A binder for this site on the DUF309 domain-containing protein from a Marinimicrobia bacterium faces a mixed chemical problem. The helices present aromatic and aliphatic side chains among acidic, basic and amide groups, so covering the greasy surface risks stripping water from polar neighbours.

The target sequence is: MTKEEKLFNKGIIAFNNRQFYDAHEFWEDLWLNYKLEDAKFVQGLIQLAVSYFHFFNKNLNGARSMMKKCLTKFEPYQRVRGVDVISLKTQIIRVQNYFNEIEDTSIIEDSYIIILKVIHE

The starting binder, a 117-residue nanobody, is: QVQLQESGGGLVQPGGSLRLSCAASGSIAFYYLAGWYRQAPGKQREPVAISYRRRPDTYAEPVKGRFTISRDNAQNKVYLQMNSLKPEDTAVYYCWLPDLPLEDESWGQGTQVTVSS

Structure prediction before any mutation:
């Protein structure tokens, strides 16, 4: 695995373990240090992680803002790096609607916390 | 949106020192850069010091060796230690967080630094 691929995968593992700060760091290192054809997709992943970090740190407005921003970054993609982006966008829309309906961050069902699936064919 | 508030400015004699502090209303740990800019009367705002995550900090040439930037991500603060101050350092100093990748740029309201006899 290349250093680039290792950074991407570390971000996925961290994100799926709800270590959102670490996920953002790995993906930001990727975004900053490599010339990426999919830079906007990686930027979207960074924003998605930061959205959840804001949520779990009682910053609902920050969570809403980042969730909206990340959705726009995924728009041009269907499948990238083994991620089904069409499905991801559907999940993000569901989470975005939830963040906009609630009044605070005190409780969240696990089904609103996205798990990123990486499948290589 | 992270809000920034500077403090620590004031009037100081040439050769003196000041420490500027920038308090953030939320986490700054996500920003790979944080910095201080300044604007002297009649001039455009210019970068003074930029703090990087995992890389050497950078400084404008007129302040190298005299100013030191630091940040405390746990307390959401950015500092500027200014030593050996000169009249040409007189300016309003602004704390800054970059726009990319979060698309969430922030500026403080500024703190006045005046270096005069």
């Amino acid at each position: 695995m290349t250093k680039e691929e290792k950074l991407f995968n570390k971000g996925i593992i961290a994100f799926n373990n709800r270590q959102f700060y670490d996920a953002h760091e790995f993906w930001e290192d990727l975004w900053l240090n490599y010339k990426l054809e999919d830079a906007k997709f990686v930027q979207g992943l960074i924003q998605l992680a930061v959205s959840y970090f804001h949520f779990f740190n009682k910053n609902l407005n920050g969570a809403r803002s980042m969730m909206k921003k990340c959705l726009t970054k995924f728009e041009p993609y269907q499948r990238v790096r083994g991620v089904d982006v069409i499905s991801l966008k559907t999940q993000i829309i569901r989470v975005q609607n939830y963040f906009n309906e609630i009044e605070d961050t005190s409780i969240i069902e696990d089904s609103y916390i996205i798990i990123l699936k990486v499948i290589h064919e | 949106q992270v809000q920034l508030q500077e403090s620590g400015g004031g009037l100081v004699q040439p050769g003196g020192s000041l420490r500027l502090s920038c308090a953030a209303s939320g986490s700054i740990a996500f920003y790979y850069l944080a910095g201080w800019y300044r604007q002297a009367p009649g001039k455009q705002r210019e970068p003074v010091a930029i703090s990087y995550r995992r890389r050497p900090d950078t400084y404008a040439e007129p302040v190298k060796g005299r100013f030191t930037i630091s940040r405390d991500n746990a307390q959401n603060k950015v500092y500027l230690q200014m030593n050996s101050l000169k009249p040409e350092d007189t300016a309003v100093y602004y704390c800054w967080l970059p726009d990319l990748p979060l698309e969430d740029e922030s500026w403080g309201q500024g703190t006045q630094v005046t270096v005069s006899s």

Numbering runs sequentially along each chain, without an antibody scheme. All structures and binding effects here are computed, and would need confirming by experiment. Each variant is made from the running best, initially the starting design, which cannot be placed reliably on the target.

Within the binder, R54K in CDR2 and P101A in CDR3 together decrease predicted affinity. Neither design has a trustworthy pose, so contacts cannot explain the loss, and the start is retained.

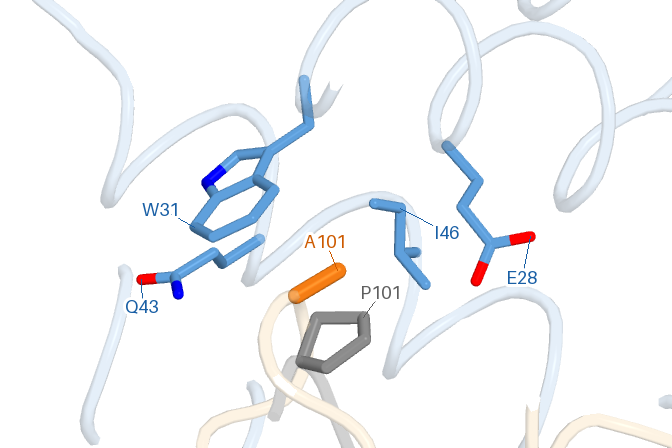
P101A, old side chain in gray and new in orange, with target Glu28, Trp31, Gln43 and Ile46 in blue. Only one of the repeated predictions is pictured each time, with dashes for its possible hydrogen bonds; the description keeps to bonds found in a majority of the models.

A29I in CDR1 is a predicted loss for binding. Isoleucine adds branched hydrophobic bulk, but placement remains too uncertain to say what it meets. It is dropped.

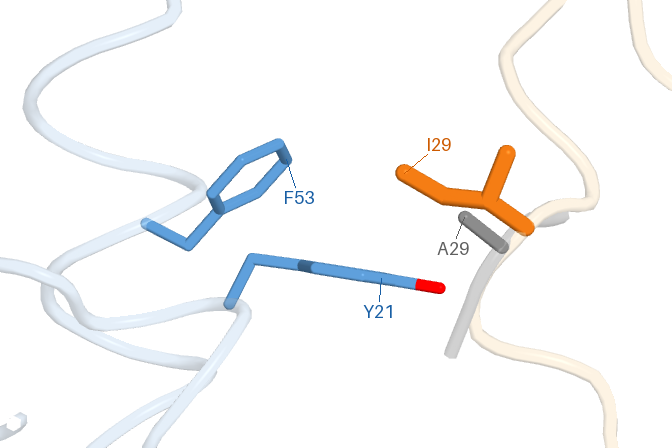
A29I with target Tyr21 and Phe53.

With A29I, L100G and E103W combined, the modelled grip is tighter than before, and this variant becomes the running best. A definite pose emerges: binder Ile29 rests against target Tyr21 and Phe53, with a backbone hydrogen bond to Tyr21. In CDR3, Trp103 covers target Met66, while Gly100 grazes target Trp31. Since A29I alone loses, the gain presumably needs at least one CDR3 replacement.

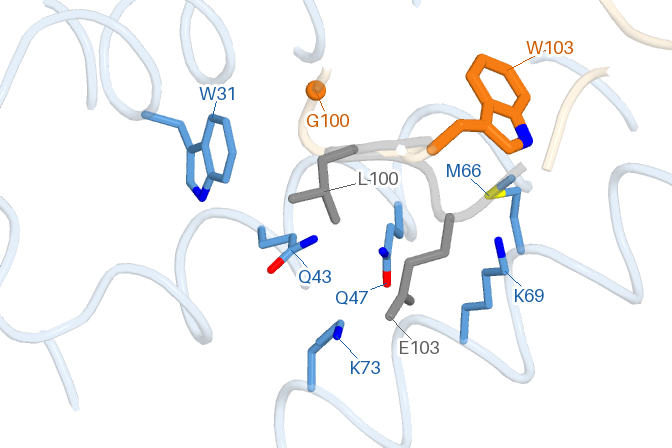
E103W and L100G with target Trp31, Gln43, Gln47, Met66, Lys69 and Lys73.

The predicted consequence of I29V with L102K is greatly weakened binding, and both are discarded. Binder Leu102 lies among target Ile46, Gln47, Val50 and Met66, with a backbone hydrogen bond to Lys69; the variant has no dependable pose. Lysine plausibly suffers from bringing charge into greasy surroundings near another lysine, though I29V may contribute.

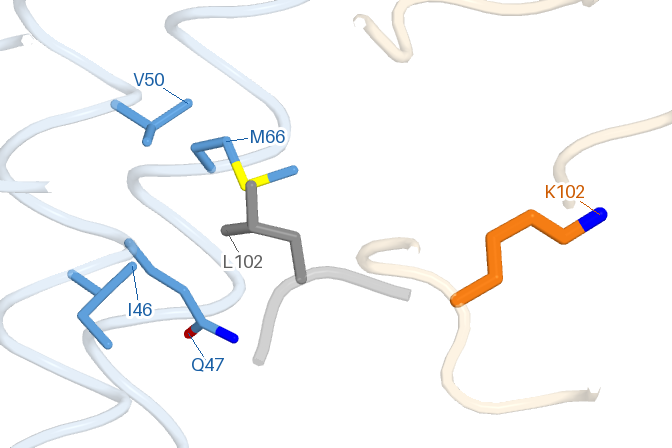
L102K laid onto the earlier design's pose, with target Ile46, Gln47, Val50 and Met66.

On its own, I29V decreases computed affinity and is rejected. The pose again becomes uncertain, perhaps because valine, one carbon smaller, reaches target Tyr21 and Phe53 less well. The milder loss suggests that L102K does additional harm in the pair.

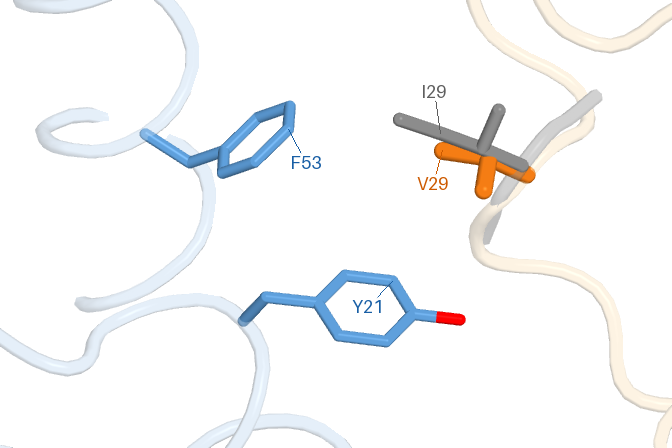
I29V with target Tyr21 and Phe53.

F30L in CDR1 is a predicted gain for binding and is carried forward. Leucine touches the same target residues as phenylalanine: Tyr21, His24, Val50 and Phe53. A smaller, nonplanar side chain may fit them more comfortably, but the contacts alone do not explain the improvement.

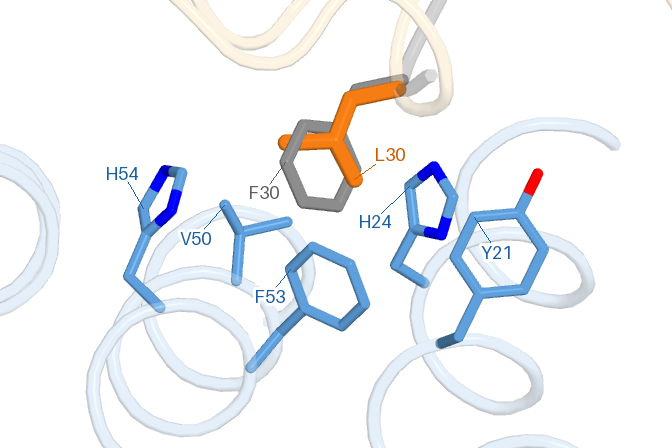
F30L with target Tyr21, His24, Val50, Phe53 and His54.

The variant with I29M and P101T has a far looser modelled grip and is set aside. In the running best, Pro101 nestles against target Glu28, Trp31 and Ile46, with backbone hydrogen bonds to Gln43 and Gln47. The variant cannot be positioned with confidence, and either replacement could be responsible.

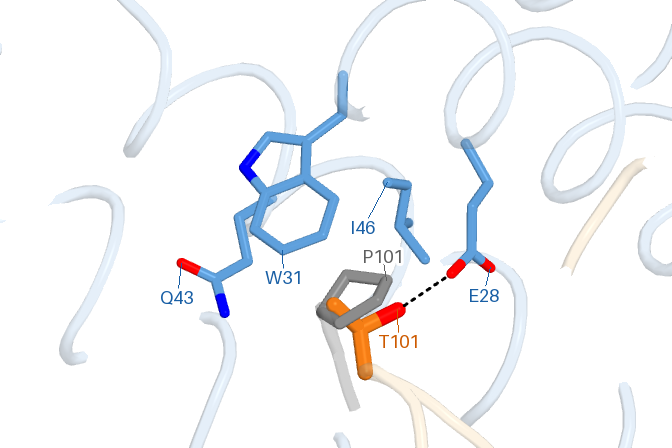
P101T with target Glu28, Trp31, Gln43 and Ile46.

The expected consequence of P101A alone is much weaker binding, so proline stays. No reliable pose survives. Proline's ring both supplies packing surface and restricts the backbone, and the loop in its present sequence may depend on either property.

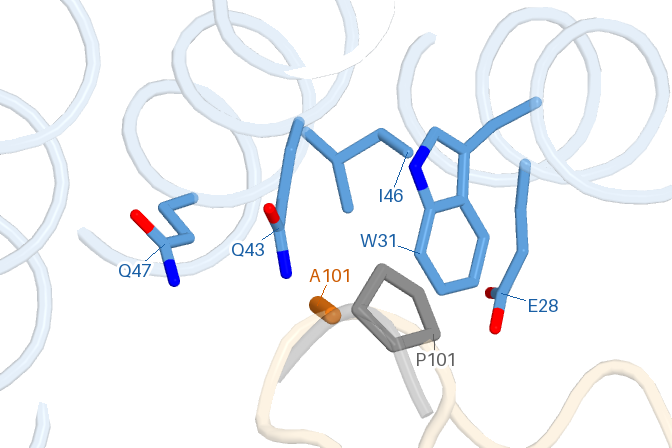
P101A with target Glu28, Trp31, Gln43, Ile46 and Gln47.

Together, L33A and R54K increase predicted affinity and enter the running best. Binder position 33 makes no lasting target contact before or after. Where Arg54 only brushes target Glu25, Lys54 lies against it and forms a salt bridge with target Asp29. That charge pairing is a plausible explanation, although an indirect effect of L33A cannot be excluded.

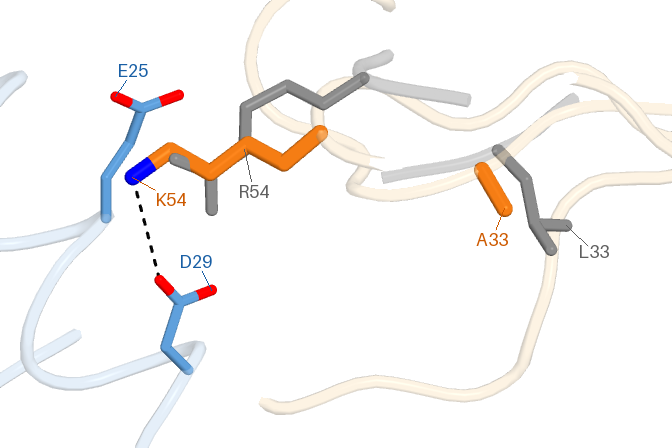
R54K and L33A with target Glu25 and Asp29.

W103E, restoring the original residue, is a computed gain for binding and is kept. Tryptophan's packing against target Met66 gives way to a glancing contact with target Lys69. Binder Lys54 gains packing against target Asp29, while binder Leu102 loses target Ile46. Glutamate probably suits the nearby positive charge, which can attract it without close contact.

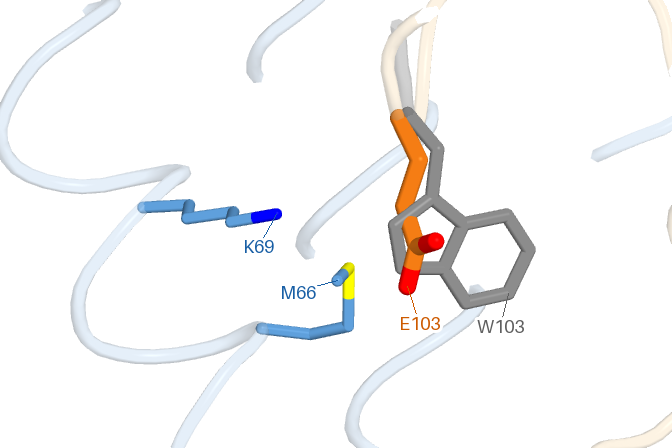
W103E with target Met66 and Lys69.

With Y32F and D104E, the predicted grip is tighter, and both carry forward. Losing its hydroxyl, binder residue 32 keeps its contact with target Leu32 but leaves target Glu28. Binder Asp104 has no steady partner, whereas Glu104 lies against target Met66 and forms a salt bridge with Lys69. The extra methylene may supply the reach, but neither replacement is tested alone.

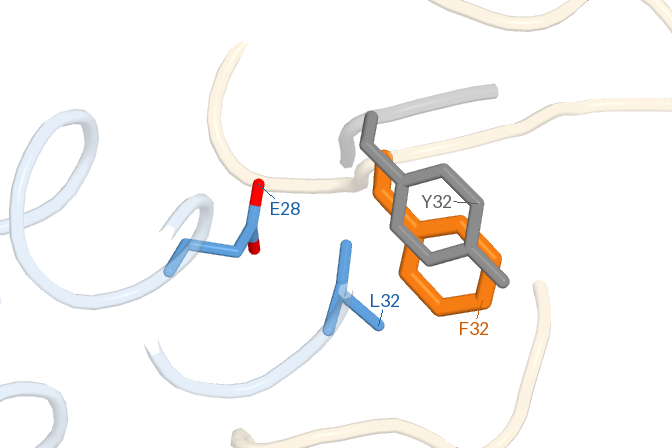
Y32F with target Glu28 and Leu32.

The modelled consequence of I29M with L102Q is sharply weakened binding, leaving the running best unchanged. Met29 still meets target Tyr21 and Phe53, adding a backbone hydrogen bond to Tyr21. Gln102 makes only faint contacts, losing leucine's packing against target Val50 and Met66 and the backbone bond to Lys69. A polar amide on this hydrophobic patch is the likelier culprit.

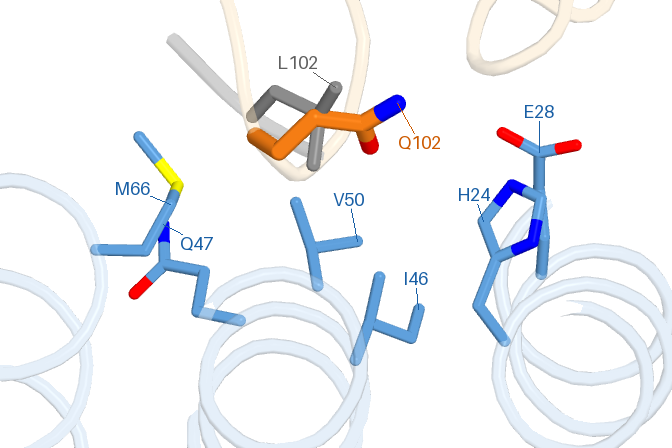
L102Q with target His24, Glu28, Ile46, Gln47, Val50 and Met66.

Made in the current binder, P101A greatly decreases predicted affinity and is not kept. Alanine retains target Ile46 and the backbone bond to Gln47, but loses Glu28, Trp31 and the bond to Gln43. Binder Lys54 also stops packing against target Asp29, suggesting that the disturbance spreads beyond one loop.

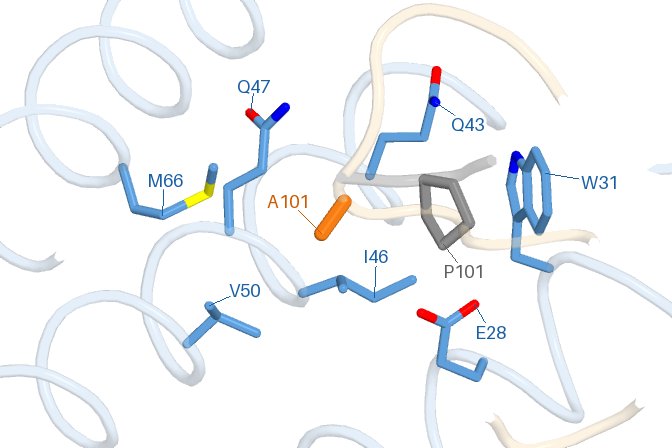
P101A with target Glu28, Trp31, Gln43, Ile46, Gln47, Val50 and Met66.

E103D is predicted to be roughly binding-neutral, so glutamate remains. In the running best, Glu103 now has a hydrogen bond to target Gln47, a backbone bond to Lys69 and a salt bridge with Lys73. Aspartate preserves these and adds a hydrogen bond to target Gln43. The carboxylate seems to matter more than its stalk's length.

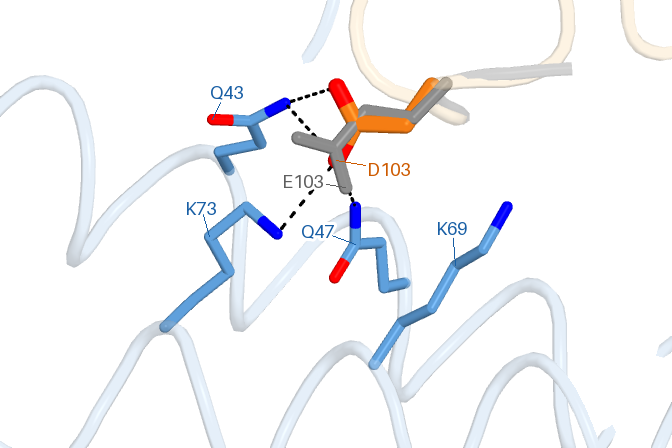
E103D with target Gln43, Gln47, Lys69 and Lys73.

The I29A variant's computed grip is far looser, and isoleucine stays. Alanine makes a backbone hydrogen bond to target Tyr21 but gives up the packing against Tyr21 and Phe53. In this pose, covering those rings evidently matters, even though isoleucine alone is unhelpful in the starting design.

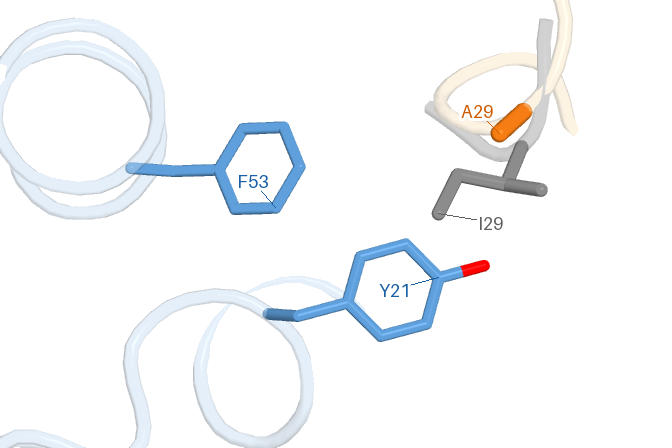
I29A with target Tyr21 and Phe53.

The predicted consequence of E103Y is weakened binding, and it is dropped. Tyrosine hydrogen-bonds to target His54 and leans on Met66, but forfeits glutamate's links to target Gln47, Lys69 and Lys73. Binder Leu102 also loses its backbone bond to target Lys69. Added packing, including some by binder Lys54 and Leu102, apparently cannot repay these polar losses.

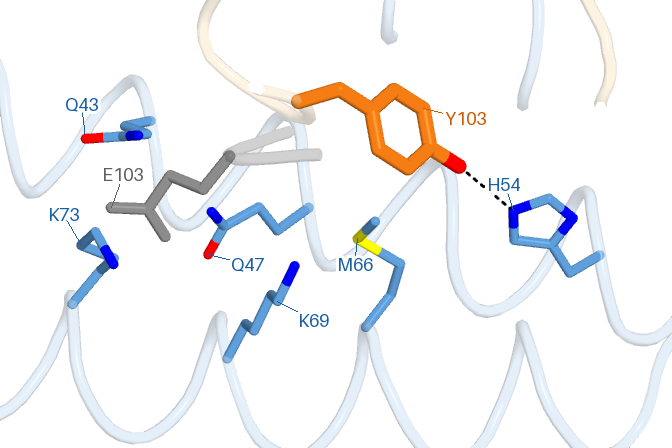
E103Y with target Gln43, Gln47, His54, Met66, Lys69 and Lys73.

In combination, F32R and E103R steeply decrease expected affinity; neither is retained. Arg32 still contacts target Leu32, but Arg103 merely skims target Met66, abandoning glutamate's polar bonds, and binder Leu102 loses its hold on that methionine. Repulsion from target Lys69 and Lys73 is a reasonable inference, though F32R may share the blame.

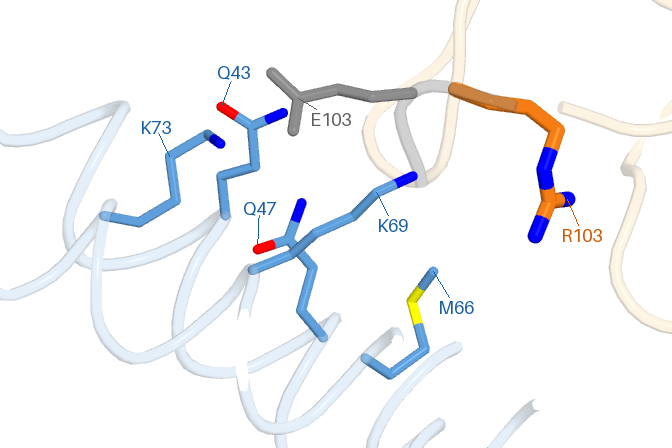
E103R with target Gln43, Gln47, Met66, Lys69 and Lys73.

P98N with P101A is a predicted gain for binding and becomes the running best. Ala101 now holds target Trp31 and Ile46 and the backbone bonds to Gln43 and Gln47, though it leaves Glu28. Binder Lys54 trades packing against target Asp29 for a salt bridge with Glu25. Less favorably, binder Asp99 approaches the like-charged target Glu28, and binder Leu30 loses a backbone bond to target His24. Position 98 has no persistent target contact either way, yet P101A alone loses heavily in the same background, so Asn98 probably lets the loop accommodate alanine.

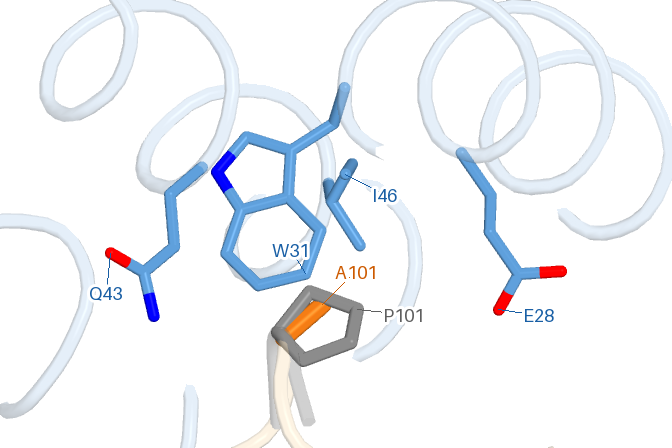
P101A with target Glu28, Trp31, Gln43 and Ile46.

With K54M, G100S and L102V, the modelled grip is much looser, and the variant is discarded. Met54 touches target Asp29 but cannot keep the salt bridge to Glu25. Ser100 settles against target Trp31, and Val102 retains leucine's partners. The lost charge pair is the most visible cost, but giving up glycine's flexibility or leucine's reach could also matter.

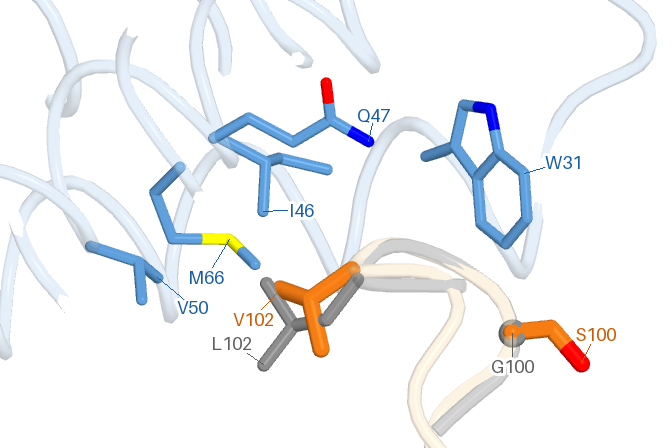
L102V and G100S with target Trp31, Ile46, Gln47, Val50 and Met66.

The overall best is the variant that adds P98N and P101A, and it is predicted to bind far better than the start. It also carries A29I, F30L, Y32F, L33A, R54K, L100G and D104E.

Its sequence is: QVQLQESGGGLVQPGGSLRLSCAASGSIILYFAAGWYRQAPGKQREPVAISYRKRPDTYAEPVKGRFTISRDNAQNKVYLQMNSLKPEDTAVYYCWLNDGALEEESWGQGTQVTVSS

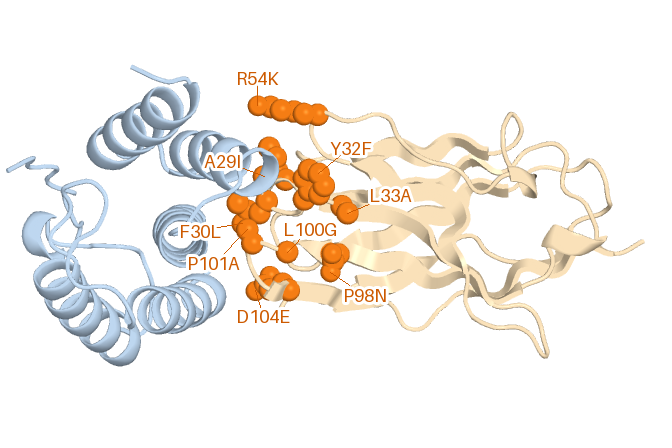
The final complex, with the target pale blue, the binder pale orange and side chains that differ from the start as orange spheres.

The predictions favor fitted hydrophobic side chains flanked by complementary charges. In CDR1, that means isoleucine at 29 against target Tyr21, leucine at 30 against target Val50, Phe53 and His54, and phenylalanine at 32 against target Leu32. In CDR3, it means leucine at 102 over target Val50 and Met66, and a compact residue at 101 that meets target Trp31 and Ile46 while keeping backbone bonds to Gln43 and Gln47. Basic binder residues Arg53 and Lys54 answer the acidic target patch of Glu25 and Glu28, while carboxylates at binder 103 and 104 answer target Lys73 and Lys69.

The same predictions argue against shrinking binder residue 29, making 102 polar, or exchanging the acid at 103 for an aromatic or basic side chain, although the evidence on 102 and on arginine at 103 comes from combined replacements. They favor alanine over proline at 101 only alongside Asn98, so each replacement is best judged with the loop that carries it.